The surface covered by the binder was a largely hydrophobic helical stretch, rich in leucine and edged with polar and charged side chains. It belonged to a sigma factor-like helix-turn-helix DNA-binding protein from Plesiomonas, and the sequence used may be just one domain of it.

Target sequence: MCDHSLISVFHKCFPALTENQAKCAYLYAKGLSSAQIAKIIGTSRQNIDKHLHASAKKMSTSLSNLRLSVPLDITLFMLQRLDKT

Starting binder, a helical minibinder of 89 residues: HISLKEYIELLKDEIRSIVRALAKAIKKGKKPEYKKRIKKFARKLSPKQRKFFKKLLKEVADELDGDLKDAADAIYEIFNEVDEEEANN

Backbone model:
Amino acid sequence: MCDHSLISVFHKCFPALTENQAKCAYLYAKGLSSAQIAKIIGTSRQNIDKHLHASAKKMSTSLSNLRLSVPLDITLFMLQRLDKT
Amino acid sequence: HISLKEYIELLKDEIRSIVRALAKAIKKGKKPEYKKRIKKFARKLSPKQRKFFKKLLKEVADELDGDLKDAADAIYEIFNEVDEEEANN
């Protein structure tokens, strides 16, 4: 089971992010380093760092805070979907 | 396409990520900042949603020890604080 559906959920929370930015922020929040993300995506670490900093800026937060902000946003969405009011 | 059981397990994975983030924040001396953000999150939830979150958090916490268990317990207490605040309106 891949996490692509959860990346889409996160991206809907912050539609100003590009697809690559949302993917990078999500993977970073899961605990992966920029080097590990670069291997997964097939690009340079410097490019991943650029995406992460852009993501943090668009989310009005710091890079270190992404590891809290991303799972909180996903959890909020998932709990609201469970209610199905 | 996923079952309710799978959905719950994905929720628990996100809860584990929140716990790890707080545990790291405590080690870096940033506990008050992160507690404030988690408390703001808790306030966005209904009482029923907070009860469900606490249930899943307890299940996650039962699998943990050390700094991770301490962080999970701290999140649980933040949710209790929000419940108390709303009860005392």

All structures and binding effects here were predicted by computation, and none was measured at the bench. Each mutant was made from the baseline, the best design up to that point, and compared with it. Mutations were always in the binder, and target residues are labelled as such.

The first mutant was E14->L/E33->P/F52->N. In helix 1, E14 had formed a salt bridge with target K30 and leaned on target I74. E33 in helix 2 had grazed target N65, and F52 in helix 3 had covered target L79 and L82. The predicted consequence was weakened binding. L14 met target L6, P71 and I74, P33 had no steady contact, and N52 hardly reached the leucines. A small polar residue probably suited that greasy patch poorly, though no mutation was isolated.

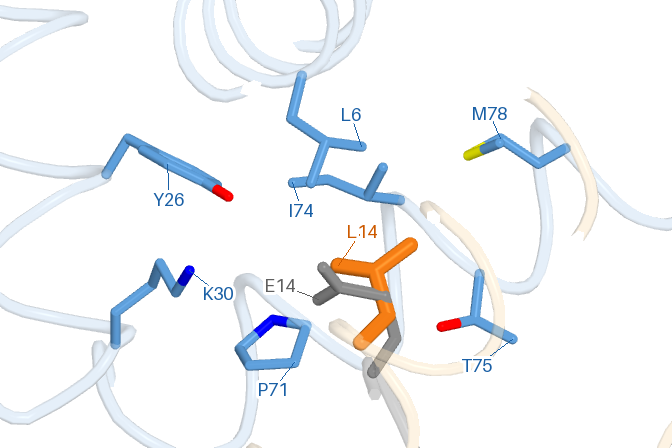
E14->L near target L6, K30, P71 and I74, with the old side chain gray, the new one orange and target residues blue. Each close-up shows one of several predicted models, with close polar atoms joined by dashes; the text goes by what most predictions agree on, which may be fewer bonds.

E14->Y/R37->Q again replaced the partner of target K30, along with a helix 2 arginine lying against target L68. This variant was dropped, with worse predicted binding. Y14 spread over target P71, I74 and M78, Q37 stayed on target L68, and binder Y34 lost its hydrogen bond to target N65. The ring may have been too bulky for its site.

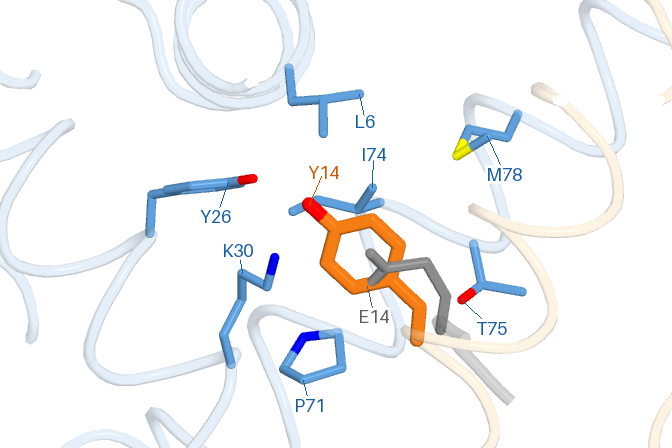
E14->Y with target K30, P71, I74 and M78.

A21->I/F53->M altered a helix 1 alanine facing target L68 and a helix 3 ring resting on target T75. According to the structural model, binding was about the same. I21 kept its partner and M53 added target L79, but binder Y34 lost its hydrogen bonds and binder I38 left target L68. Gains and losses may have cancelled.

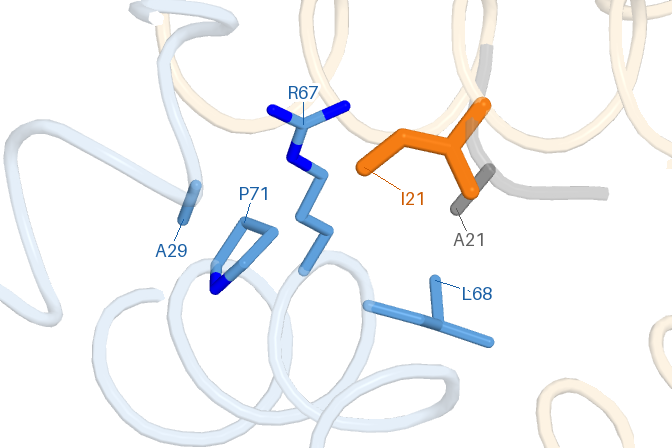
A21->I with target R67, L68 and P71.

In K24->E/Q49->M, the helix 1 lysine had sat near the like charge of target R67, and the helix 3 glutamine had hydrogen-bonded to target D83. The computed consequence was strengthened binding, and this became the baseline. E24 only brushed target R67, M49 lay against target L79 and D83, and binder S46 took up a hydrogen bond to that aspartate. Relief of repulsion, better hydrophobic cover or both could have been responsible.

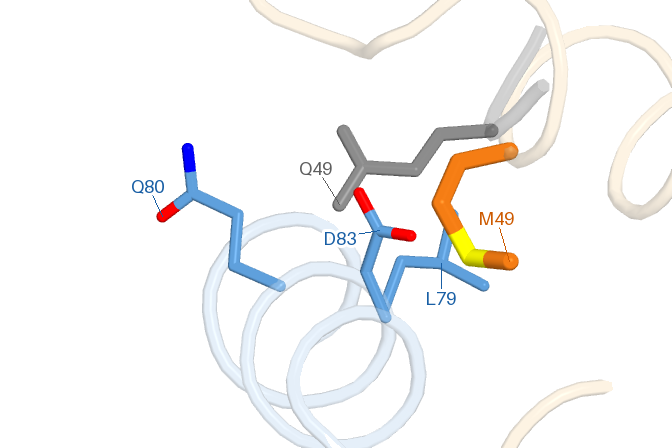
Q49->M with target L79, Q80 and D83.

L10->M/E33->S/F52->M changed residues that had touched target L6, target N65 (faintly), and target L79 and L82, respectively. The variant brought no predicted gain or loss. M10 extended to target M78 and S33 made no lasting contact, while M52 kept only target L82, which binder Y7 left. Hydrophobic contact seemed to have been redistributed.

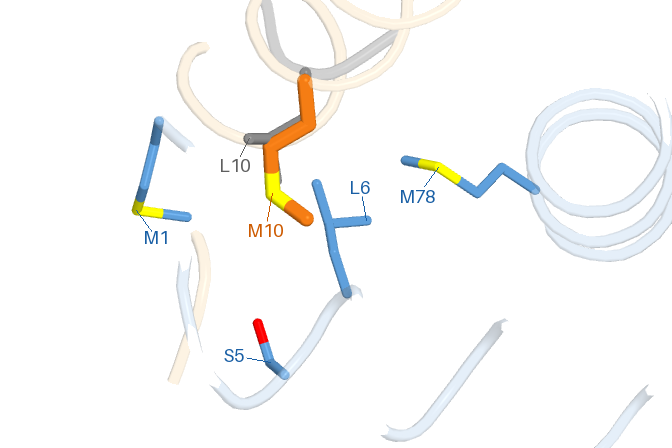
L10->M with target S5, L6 and M78.

Y7->A/F52->Y removed a helix 1 tyrosine that had hydrogen-bonded to the backbone of target M78 and lain across target M78 and L82. It also added a hydroxyl to the ring covering target L79 and L82. In the model, binding was essentially unaffected. A7 scarcely reached target M78, and Y52 held target L79. The tyrosine at position 7 apparently mattered less than its contacts suggested.

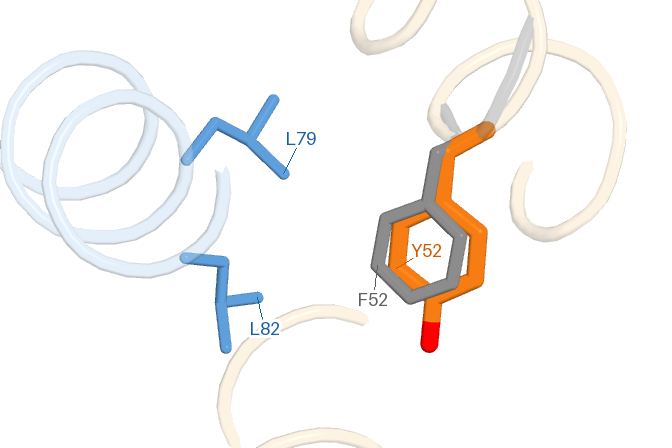
F52->Y with target L79 and L82.

Y7->V alone replaced that same tyrosine on target M78 and L82. Predicted binding was preserved. V7 touched target L82 as binder F52 withdrew from it, and binder L10 settled onto target M78, perhaps compensating for the missing ring.

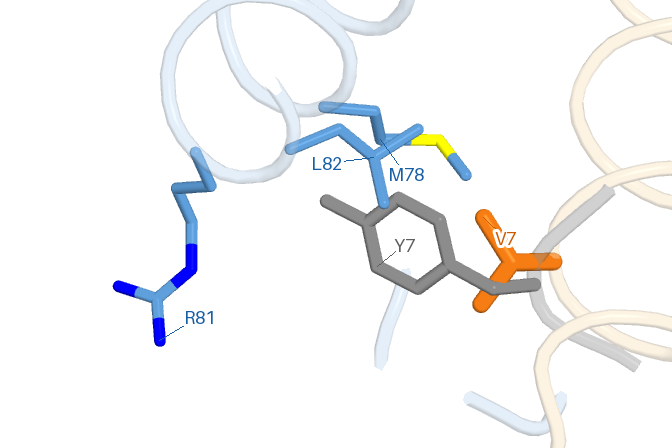
Y7->V with target M78, R81 and L82.

Next came Y34->M/I38->F/S46->K. In helix 2, Y34 had hydrogen-bonded to target N65 and the backbone of target S64, and both Y34 and I38 had rested on target L68. S46, in a loop, had hydrogen-bonded to target D83. The variant was expected to bind worse and was dropped. M34 kept only target L68, F38 touched target L68 and L72, and K46 formed a salt bridge with target D83. Lost hydrogen bonds or crowding by F38 might have outweighed the new charge pair.

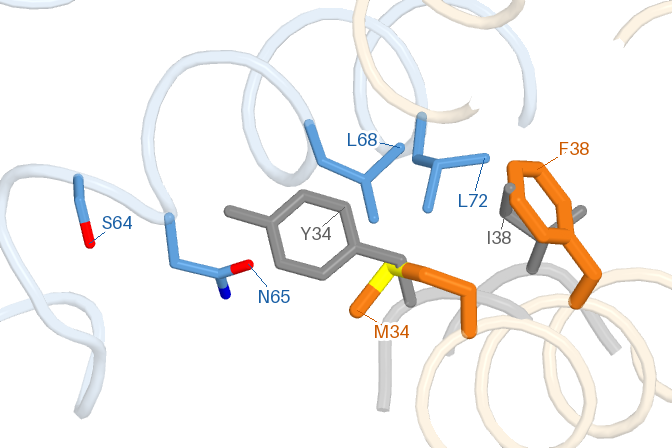
Y34->M/I38->F with target S64, N65, L68 and L72.

D13->N/E14->F/L45->Y changed an aspartate skimming target K30, the glutamate paired with that lysine, and a loop leucine on target L76 and L79. According to the model, binding decreased. N13 remained marginal, F14 reached target Y26, A29, P71, I74 and M78, and Y45 hydrogen-bonded to the backbone of target L72 and L76. Binder F41, however, lost target T75 and L76, suggesting that the added rings disturbed the central packing.

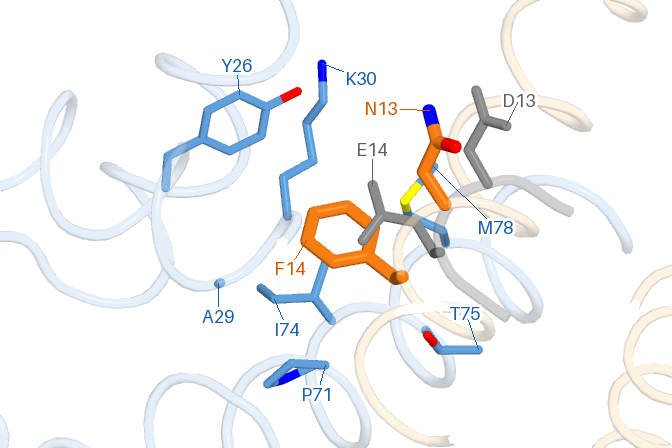
D13->N/E14->F with target Y26, A29, K30, P71 and I74.

In E24->F/K44->L, the glutamate had been in faint contact with target R67 and the helix 2 lysine had leaned on target L76. The predicted consequence was preserved binding. F24 found no steady partner, and L44 took the lysine's place on target L76. A negative charge at position 24 thus seemed dispensable.

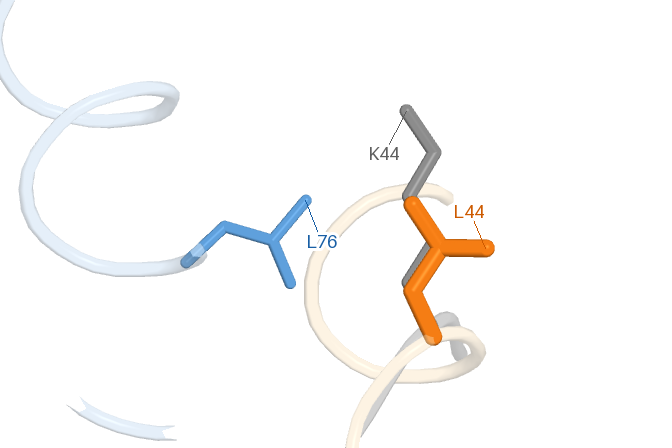
K44->L with target L76.

Y7->Q put a flexible polar residue where the ring had met target M78 and L82. Modelled binding showed no real gain or loss. Q7 only skimmed those residues and binder F52 lost target L82, which suggested that this edge contributed little.

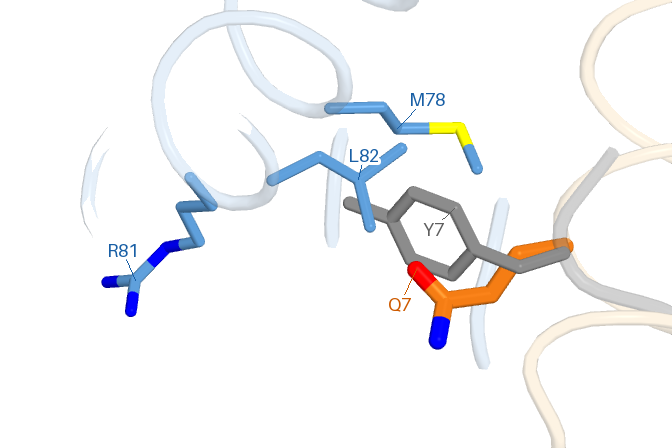
Y7->Q with target M78, R81 and L82.

Y7->I exchanged the same ring, and its hydrogen bond to the backbone of target M78, for a branched hydrocarbon. The model left binding about where it was. I7 contacted target L82 in place of binder F52, probably an even trade.

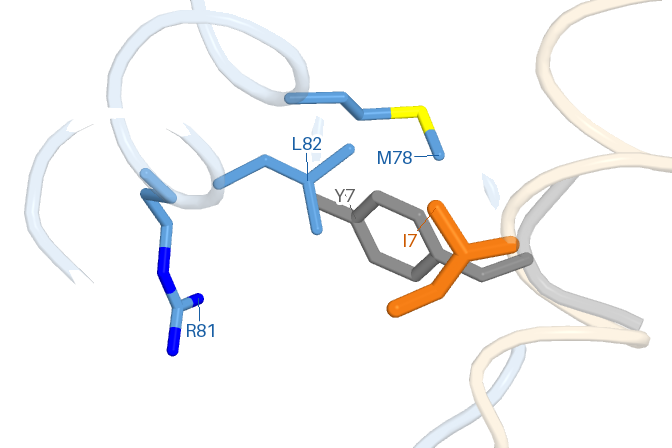
Y7->I with target M78, R81 and L82.

I38->L moved the branch point of a side chain resting on target L68. Computed binding was preserved. L38 touched target L68 and L72 only lightly, and binder I2 picked up target M1. Position 38 appeared not to need a close fit.

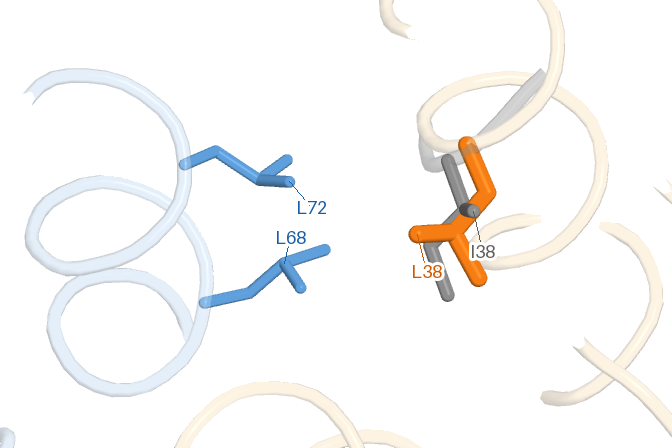
I38->L with target L68 and L72.

Y7->E/E14->Y replaced both the tyrosine on target M78 and L82 and the glutamate on target K30 and I74. This variant was dropped for worse predicted binding. E7 formed a salt bridge with target R81, binder D13 paired with target K30, and Y14 touched target Y26, P71, I74 and M78. Because position 7 had tolerated other changes, while every mutant with an aromatic at 14 had fared worse, Y14 was the likelier cause.

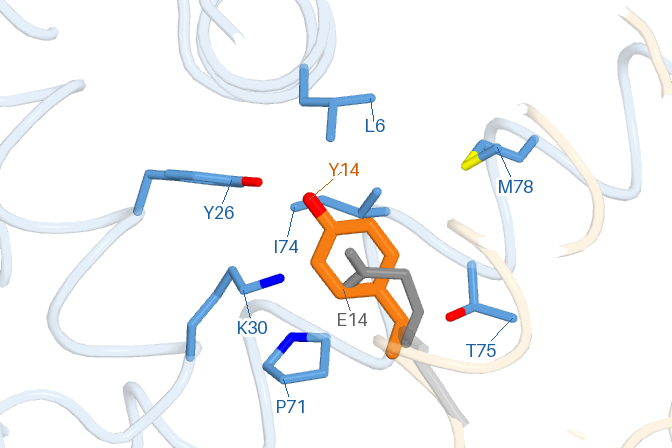
E14->Y with target Y26, K30, P71, I74 and M78.

R20->K/F41->M changed a helix 1 arginine grazing target A29 and K30 and a helix 2 ring spanning target L72, T75 and L76. According to the model, binding was largely unaffected. K20 had no stable contact, M41 retained both leucines, binder I38 gained target L72, and binder S17 hydrogen-bonded to target K30. Methionine seemed an adequate stand-in for the ring.

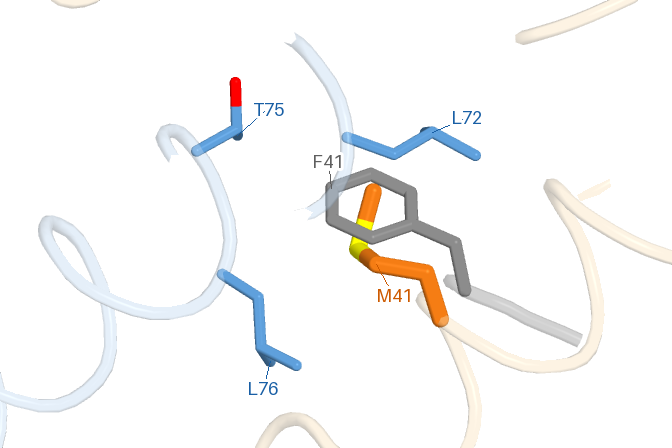
F41->M with target L72, T75 and L76.

E14->P, on its own, replaced the glutamate that had bridged to target K30 and leaned on target I74. The predicted consequence was strengthened binding, and the mutant became the baseline. P14 nestled against target L6, P71 and I74. Binder D13 now touched target L6 and hydrogen-bonded to target Y26, although it also neared the like charge of target D3. A compact, rigid residue may have let helix 1 seat better, despite proline's usual cost in a helix. Both the E14 salt bridge and the bond from binder Y34 to target N65 were gone, so their loss alone was unlikely to explain the earlier setbacks. Leucine had reached the same partners as proline, but alongside other mutations.

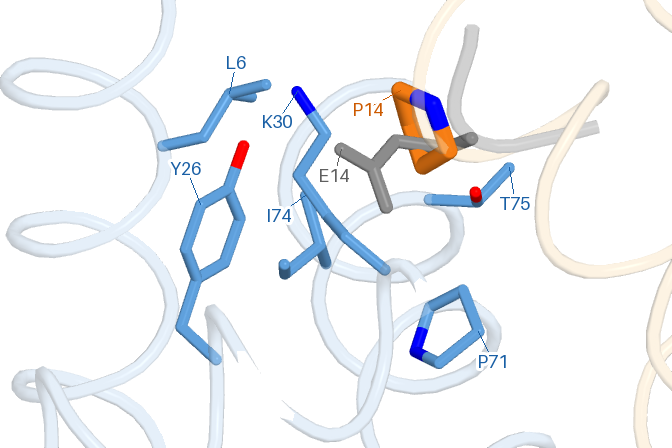
E14->P with target L6, Y26, K30, P71 and I74.

L10->M/P32->E/R37->Q followed. In this baseline, L10 had touched target C2 and L6, and P32 in helix 2 had no steady partner. R37 had hydrogen-bonded to target N65 and S69 and lain on target L68. The variant was a keeper, with better predicted binding, and became the baseline. M10 added target S5 and M78, E32 stayed clear of the target, and Q37 kept target N65 and L68. Wider reach at 10 or a steadier helix 2 might have helped. L10->M and R37->Q had each appeared before in mutants that did not improve, so credit could not be assigned.

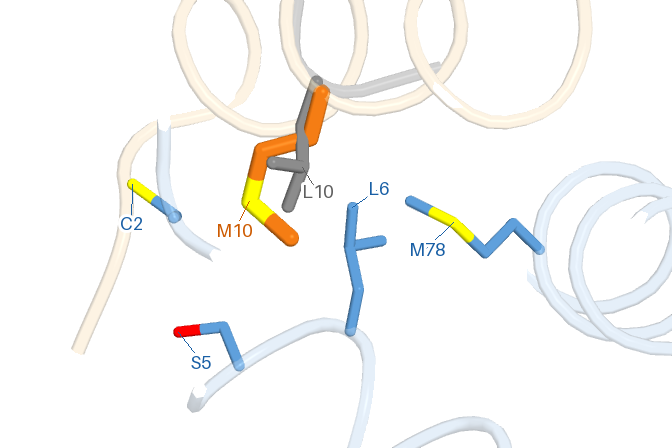
L10->M with target C2, S5, L6 and M78.

P14->E/M49->Q restored the starting residues where proline had touched target P71 and I74 and methionine had touched target L79, L82 and D83. According to the model, binding decreased sharply. E14 regained its salt bridge to target K30 and Q49 its hydrogen bond to target D83, but their contacts with target P71, L79 and L82 disappeared, and binder D13 left target L6. The polar bonds were apparently a poor substitute for hydrophobic fit, though each mutation's share was unresolved.

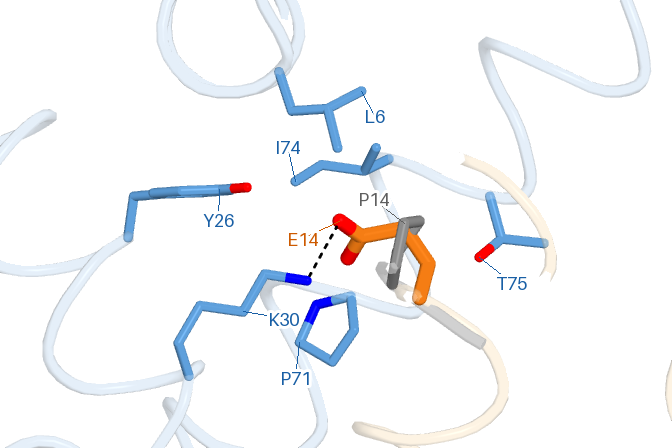
P14->E with target L6, K30, P71 and I74.

L4->I altered a residue that had only brushed target L82. Predicted binding was preserved. I4 made no steady contact, as might be expected at the fringe of the interface.

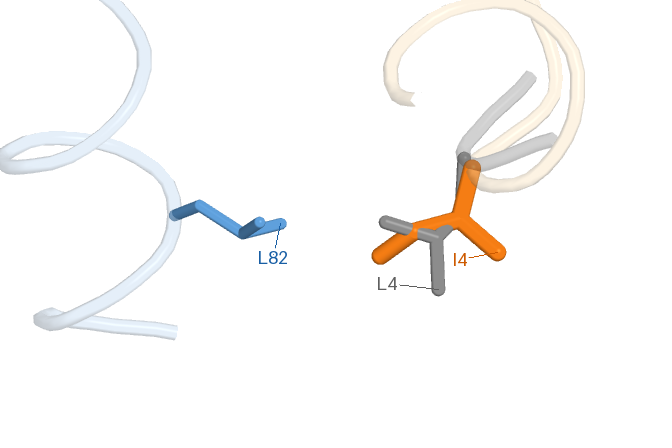
L4->I with target L82.

The best design overall carried L10->M/E14->P/K24->E/P32->E/R37->Q/Q49->M. It was predicted to bind far better than the start, and its interface was modelled with confidence.

Final binder: HISLKEYIEMLKDPIRSIVRALAEAIKKGKKEEYKKQIKKFARKLSPKMRKFFKKLLKEVADELDGDLKDAADAIYEIFNEVDEEEANN

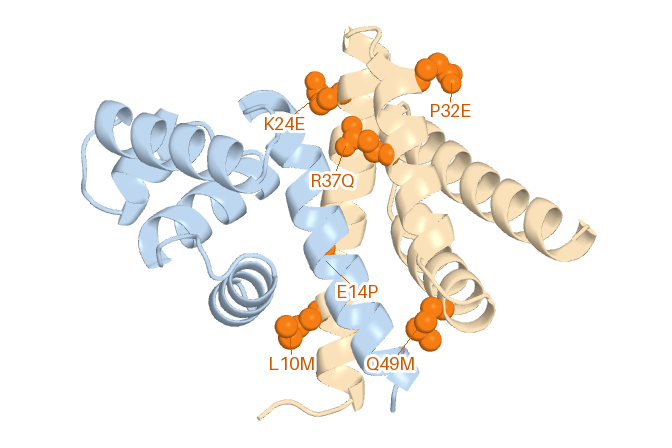
The whole final complex, with the target pale blue, the binder pale orange and side chains that differ from the start as orange spheres.

Taken together, the predictions favored close hydrophobic cover of the target stretch from L68 to L82. Binder L11, I18, A21, F41, L45 and F53 supplied much of it, although L11 and I18 were never varied. The clearest preference was for compact proline at binder position 14, against target P71 and I74, the only gain traced to a single mutation. Methionine at 49, over target L79 and L82, and at 10, between target L6 and M78, also belonged to the favored combinations. Binder positions 41 and 52 accepted methionine as well as phenylalanine, while 7 tolerated small, branched and polar residues. Polar contacts lay around the rim, with binder D13 at target Y26 and K30, binder Q37 at target N65, and binder S46 at target D83.

The predictions argued against aromatic bulk at binder position 14 and against trading hydrophobic fit for a salt bridge or hydrogen bond. More tentatively, since these changes were never isolated, they disfavored a positive charge at 24 beside target R67, asparagine at 52, and larger rings at 38 and 45.